Target: NlpC/P60 domain-containing protein

Target sequence: MTDWSNRFIGIPYEQFGRSEIGVDCWGLACIVYSEELNITLPEYLGEGARGENAEIAALVAGEAASPLWVPVTGPAVAFDIAVFKRGRWDAHVGIVIQHGLMLHVAAGDCAKVETYAKGLWKTRLTGVYRHVELIRLAAQ

Starting minibinder: QSEEEFLDEEEDIIDDLEDYLLENDFELDEDDLKKFKKIDKYWDDYDEDDYENQKKNLKKILEILEEAVEKYEAAA

A model of the two together, with the target as the first chain:
């Protein structure tokens, strides 16, 4: 089955990347939201003052605290953002395709589809968030 | 090697081992899941102002991760 995620598969990982040439986990979300939803997410360009996980954790914490995102307590739906721990940080995100399945990219790899319904990714999951624009559009 | 450099190197190793385990499709049993939840507890105990506490917690985390890697490589 073809869906929106297929066109993003294979984009290589790039630390602090925000373009189709290379993305980190948040950069992938930015591109997906821009291309599929016409929603511009804040890019939070890293400054390199601290390690990658700490920089990503800071942007994740900032987004989670903003009024633009609502925590999801039921099943996740397409375009929800799943957040995961890396070390001591909430420092990885994936874009939900359907409950338990995400598009994401990790260091040393390319963007791919992966389950978070089992295994280590499941143990690292700390939250799922839905953008308020998705809620507004669904109410139309 | 300074205390800061030592801690940075240990965290780098931890990150690499986590990446390795996450990149591979290992089947985790119930005991493995308990051990990975303990990692969260050691990070919760991690005191950024106490080097001996830092060393102790990083060592515990590394032991869990190294043991997991060894287990799954032996099973591969």
């Amino acid at each position: 089955m073809t869906d929106w995620s297929n066109r993003f598969i294979g984009i290589p990982y790039e630390q602090f990347g925000r373009s189709e040439i290379g993305v980190d986990c948040w950069g992938l979300a930015c591109i997906v939201y821009s291309e599929e939803l016409n929603i511009t997410l804040p890019e939070y360009l890293g400054e390199g003052a601290r390690g990658e996980n700490a920089e990503i954790a800071a942007l994740v914490a900032g987004e989670a605290a903003s009024p633009l995102w609502v925590p999801v307590t039921g099943p996740a739906v397409a375009f929800d953002i799943a957040v995961f721990k890396r070390g001591r940080w909430d420092a990885h995100v994936g874009i939900v395709i359907q409950h338990g399945l995400m598009l994401h990219v990790a260091a040393g790899d390319c963007a791919k589809v992966e389950t978070y319904a089992k295994g280590l990714w499941k143990t690292r999951l700390t939250g799922v968030y839905r953008h308020v624009e998705l809620i507004r559009l669904a109410a139309q | 090697q300074s205390e800061e450099e030592f801690l940075d190197e240990e965290e780098d190793i931890i990150d690499d081992l986590e990446d390795y385990l996450l990149e591979n499709d290992f089947e985790l049993d119930e005991d493995d899941l308990k051990k990975f939840k303990k990692i969260d507890k050691y990070w919760d105990d991690y005191d950024e102002d106490d080097y001996e506490n830092q060393k102790k917690n990083l060592k515990k985390i590394l032991e869990i991760l190294e043991e997991a890697v060894e287990k799954y490589e032996a099973a591969a």

All structures and outcomes here are computed predictions, and none is an experimental finding.

## Trial 1: positions 21 and 43

L to Q at binder position 21 and W to Y at 43 give a design far inferior by the score to the starting sequence, the first reference. Q21 sits closer against target L120, and Y43 still lies on target G87 and R88 with a smaller ring. However, binder L22 leaves target R86, and binder F36 loses its backbone hydrogen bond to target R124. Neither edit can be blamed alone.

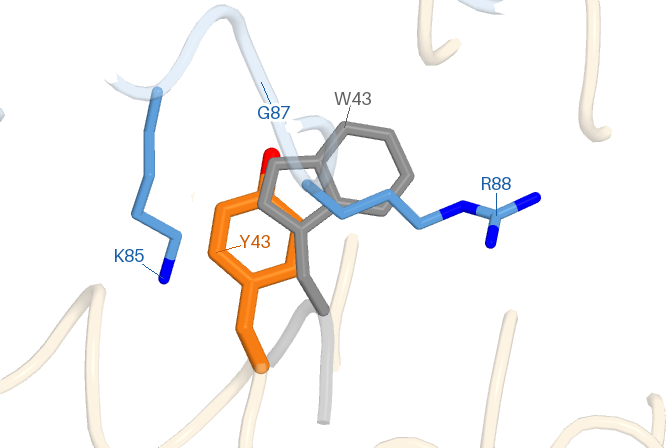
W to Y at position 43, with the old side chain gray, the new one orange and target K85, G87 and R88 blue. These views use one predicted model apiece and draw its polar contacts as dashes; some don't hold up in repeat predictions, and the text doesn't count them.

## Trial 2: position 57

N to L at position 57, in helix 3, is inferior by the score. Neither residue steadily touches the target, so any effect is presumably indirect. Binder E18 trades its salt bridge with target R86 for one with R124, and the same L22 and F36 contacts disappear.

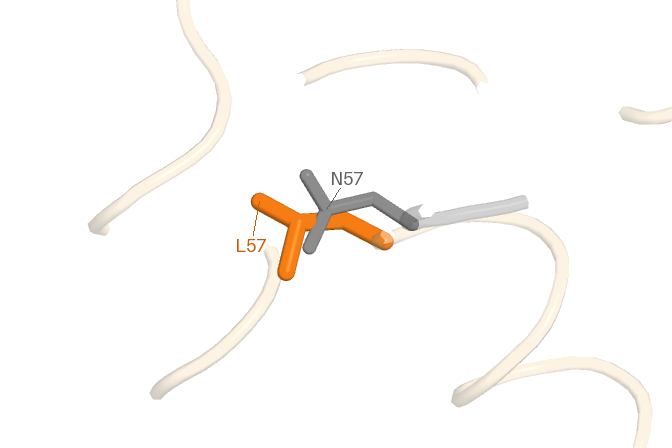
N to L at position 57, with no target residue near enough to draw.

## Trial 3: positions 22 and 28

With L to F at both 22 and 28, the design is inferior by the score. F22 keeps leucine's contacts with target R86, L120 and W121 and adds R124, while F28 holds L120 but loses G119. Binder F36 again loses its hydrogen bond. Two aromatic rings may be too bulky for this patch.

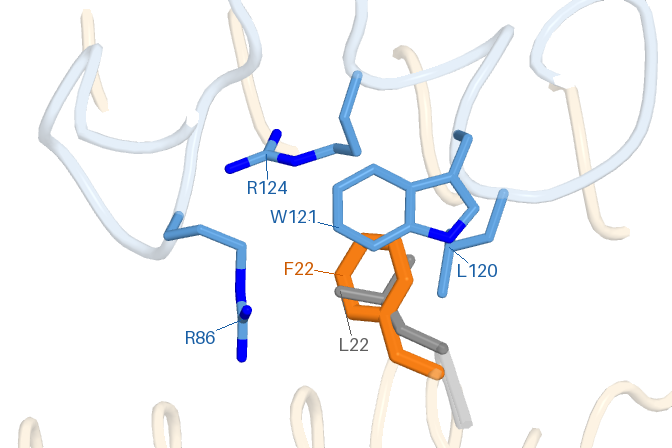
L to F at position 22, beside target R86, L120, W121 and R124.

## Trial 4: positions 48 and 70

E to T at position 48 and E to K at 70 leave the score about level, and the reference stays. Loop residue 48 gives up its salt bridge with target R88, while 70 makes no steady contact either way. That bridge seems dispensable, perhaps because binder E11 also pairs with R88.

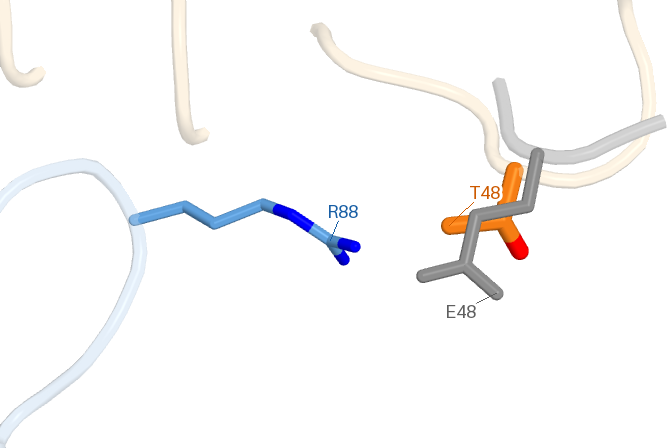
E to T at position 48, beside target R88.

## Trial 5: positions 22 and 23

L to K at position 22 with E to Y at 23 is far inferior by the score. K22 hydrogen-bonds to target K85 and W121 but no longer rests on R86. Y23 reaches target H104, A106 and W121, while binder E18 switches from R86 to R124. Placing a lysine on a hydrophobic patch flanked by arginines may cost more than the new contacts return.

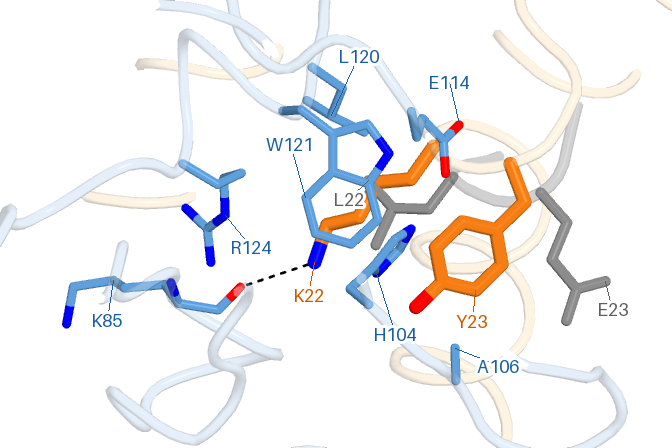
L to K at position 22 and E to Y at 23, with target K85, H104, A106, E114, L120, W121 and R124.

## Trial 6: position 19

D to G at position 19 is superior by the score and becomes the reference. The edit removes a helix 1 salt bridge with target R86, but its neighbors take over. Binder D15 now pairs with R86 and hydrogen-bonds to target N53, and binder E18 rests against R86. Glycine usually destabilizes a helix, yet here the freed space may let the arginine settle better.

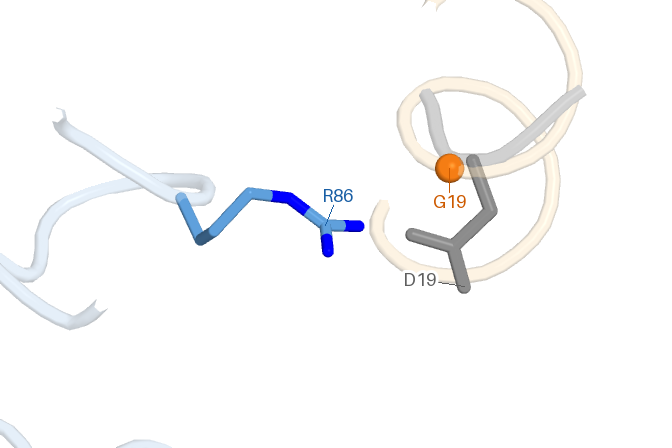
D to G at position 19, beside target R86.

## Trial 7: position 2

The score is essentially unchanged by S to T at position 2, and the edit is not kept. Both small polar residues sit at the binder's N-terminus without lasting target contact.

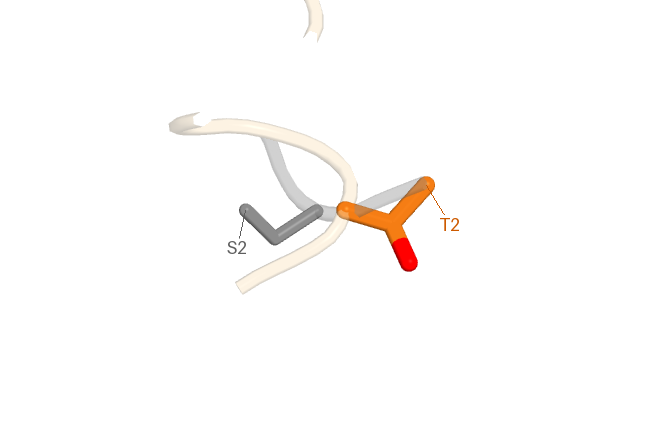
S to T at position 2, with no target residue in drawing range.

## Trial 8: position 40

D to R at position 40, in helix 2, proves far inferior by the score. The salt bridge with target R124 gives way to hydrogen bonds with the backbone of target T123 and L125. Binder D15 also loses its hydrogen bonds to target N53 and R86. The likely cause is a long, positive side chain where a short acid complemented R124.

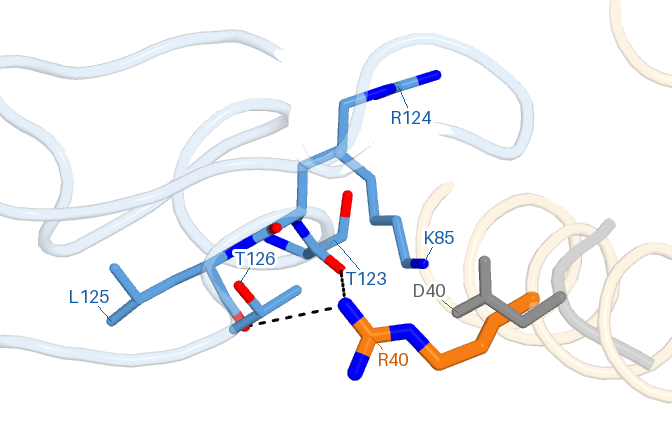
D to R at position 40, with target K85, T123, R124, L125 and T126.

## Trial 9: positions 33 and 47

Together, L to V at position 33 and D to E at 47 are superior by the score, and both enter the reference. V33 gives up leucine's steady contact with target G119 and T123, while binder L28 gains G119. Loop residue 47 has no steady partner before or after. These contacts do not clearly explain the gain.

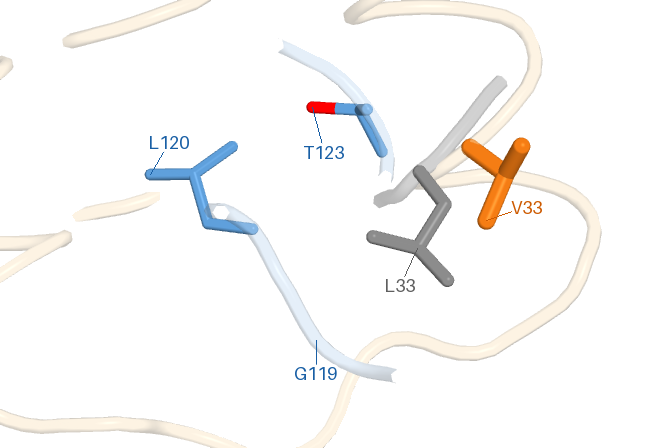
L to V at position 33, near target G119, L120 and T123.

## Trial 10: position 15

D to N at position 15 is about even by the score and is not adopted. The amide loses the salt bridge with target R86 and the hydrogen bond to target N53, but the backbone hydrogen bond to R86 remains. The charge at this position appears optional.

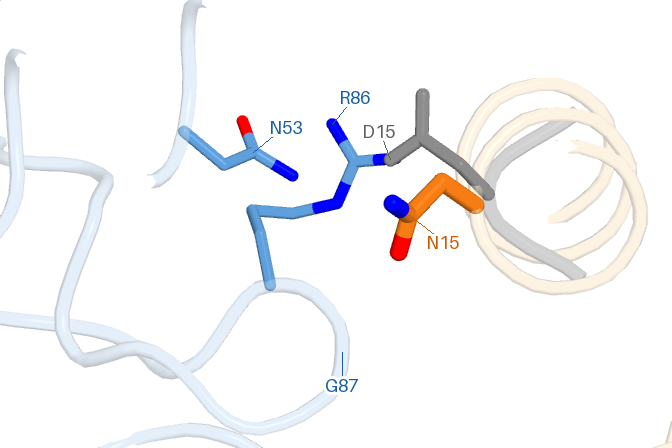
D to N at position 15, with target N53, R86 and G87.

## Trial 11: position 18

E to M at position 18 makes the design far inferior by the score, and no reliable binding pose is predicted. In the reference, E18 lies against target R86, forms a salt bridge with it and hydrogen-bonds to the backbone of G87. Methionine offers similar length without the carboxylate, which suggests that those polar interactions anchor the interface.

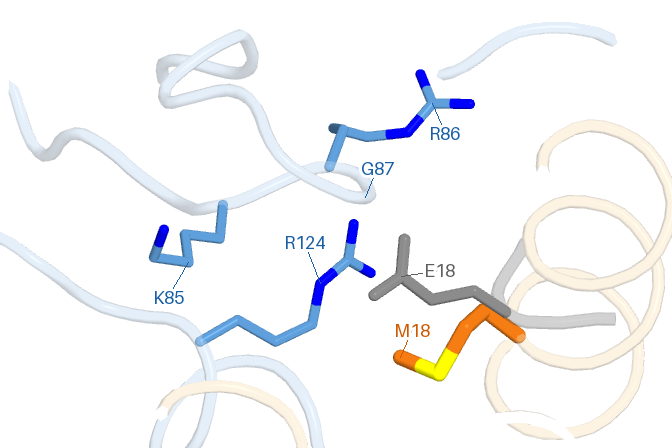
E to M at position 18, with target K85, R86, G87 and R124.

## Trial 12: positions 39 and 40

Combining I to E at position 39 with D to E at 40 is far inferior by the score. E40 still pairs with target R124, and 39 stays off the interface. Yet binder F36 moves from target L120 to R124, and binder L28 leaves target G119. The longer acid may displace helix 2, or losing isoleucine may loosen the binder's fold.

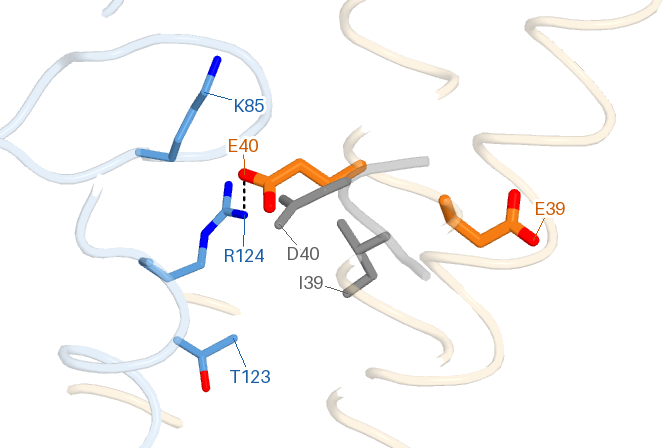
D to E at position 40 and I to E at 39, with target K85, T123 and R124.

## Trial 13: positions 15 and 40

D to S at position 15 and D to V at 40 yield a far inferior design by the score, with no dependable pose. The acids that paired with target R86 and R124 are both gone. Since asparagine is tolerated at 15, suspicion falls more on 40, although serine is not tested alone.

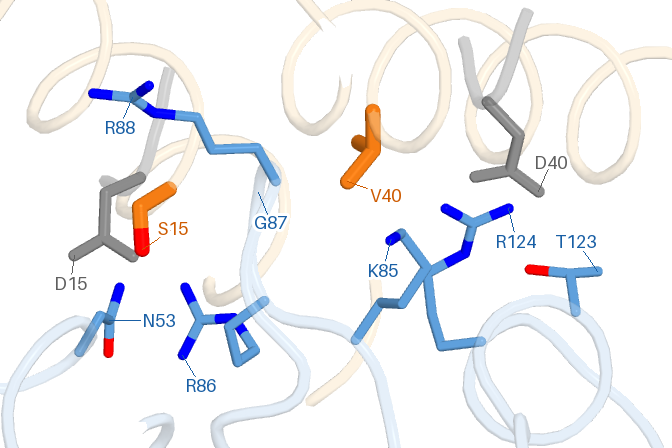
D to S at position 15 and D to V at 40, overlaid on the reference's pose, with target N53, K85, R86, G87, R88, T123 and R124.

## Trial 14: positions 19 and 39

By the score, G to E at position 19 with I to W at 39 is far inferior. E19 only grazes target R86 and A107, and W39 finds no steady partner. The pose shifts, taking binder L22 off target R86 and binder L28 off target G119. Either refilling the space at 19 or crowding helix 2 could be responsible.

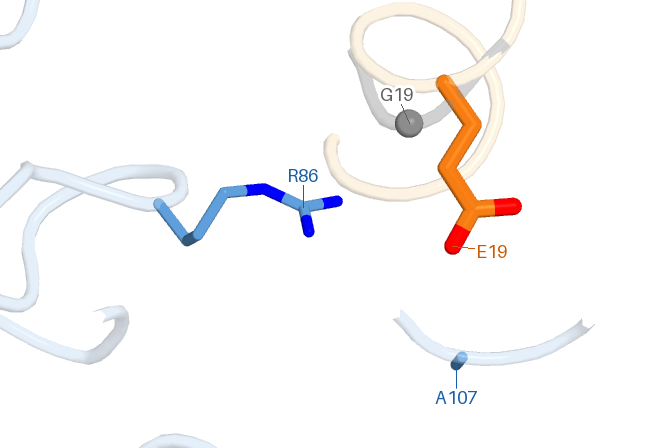
G to E at position 19, near target R86 and A107.

## Trial 15: positions 22, 36 and 40

L to Q at position 22, F to W at 36 and D to K at 40 are far inferior by the score, and the pose becomes uncertain. In the reference, L22 and F36 both cover target L120, and D40 pairs with target R124. Added polarity, added bulk and reversed charge are all plausible causes.

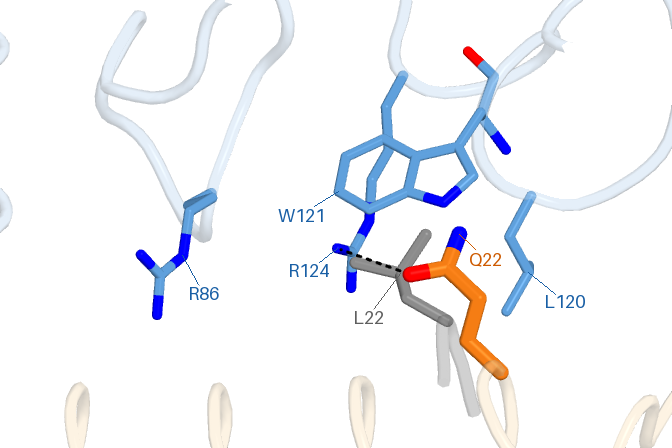
L to Q at position 22, with target R86, L120, W121 and R124.

## Trial 16: positions 15, 23 and 53

D to N at position 15, E to K at 23 and N to T at binder position 53 are superior by the score, and all three join the reference. N15 keeps only its backbone bond to target R86, and T53 makes no steady contact. K23 replaces an acid near target D109 and hydrogen-bonds to the backbone of G108. Binder E47 takes over from E48 in pairing with target R88. As N15 alone changes little, relief of repulsion at 23 is a reasonable explanation, though that edit is not isolated.

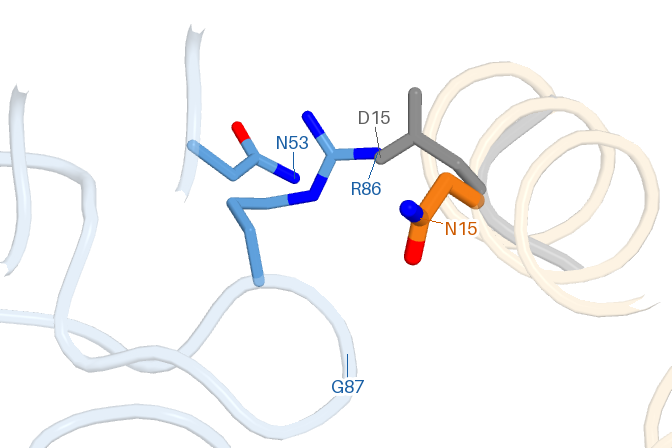
D to N at position 15, shown with target N53, R86 and G87.

## Trial 17: positions 18 and 23

With E to L at position 18 and K to Q at 23, the design is far inferior by the score and has no trustworthy pose. Leucine cannot reproduce glutamate's polar bonds to target R86 and G87, echoing the methionine result. Removing the lysine that reaches target G108 may add to the loss.

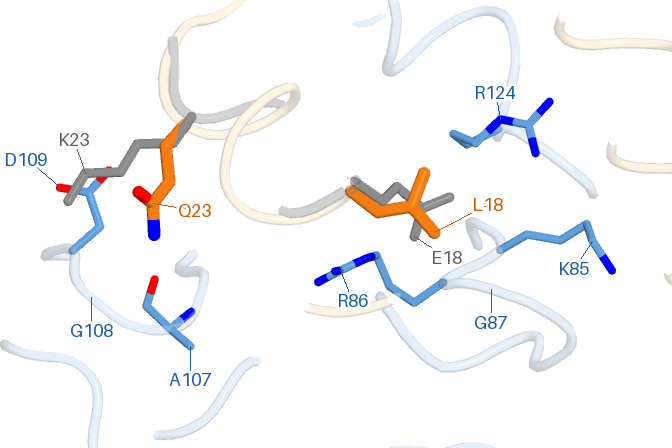
E to L at position 18 and K to Q at 23, overlaid on the reference's pose, with target K85, R86, G87, A107, G108, D109 and R124.

## Trial 18: positions 21 and 40

L to F at position 21 plus D to E at 40 comes out far inferior by the score, with no pose predicted reliably. In the reference, L21 just brushes target L120, while D40 rests on target K85 and pairs with R124. Both edits add size, and either could upset the fit.

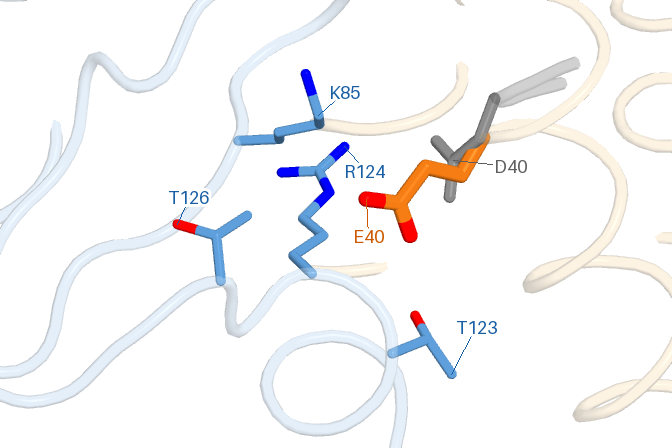
D to E at position 40, with target K85, T123, R124 and T126.

## Final design and target preferences

The design from trial 16 is the overall best, far superior to the start by the score, with a confidently predicted interface. It carries N15, G19, K23, V33, E47 and T53.

Final sequence: QSEEEFLDEEEDIINDLEGYLLKNDFELDEDDVKKFKKIDKYWDDYEEDDYETQKKNLKKILEILEEAVEKYEAAA

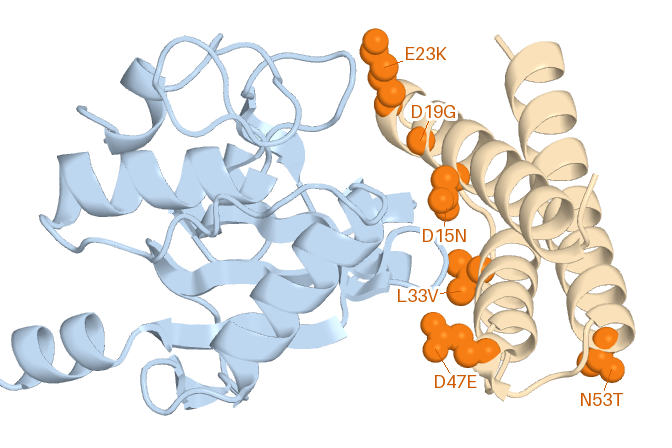
The final complex, with the target pale blue, the binder pale orange and side chains that differ from the start as orange spheres.

The predictions favor two well-placed acids on the binder: E18 against target R86 and G87, and D40 against target R124. Every replacement of either fares far worse, including glutamate at 40, though that is only tried alongside other edits.

Binder L22, L28 and F36 cover the hydrophobic patch around target L120, and V33 touches target T123 in the final model. Designs with bulkier or polar residues at 22, 28 or 36 all lose, always in combinations. Binder W43 and Y46 lie against target R88, with E11 and E47 supplying countercharge.

More acid is not always better. The predictions favor glycine over aspartate at 19, accept asparagine at 15 and lean toward lysine at 23, near target D109. They argue against a positive charge at 40 or a hydrophobic residue at 18. Be wary, too, of poses in which E18 forms a salt bridge with target R124, since each variant that gains one is inferior by the score.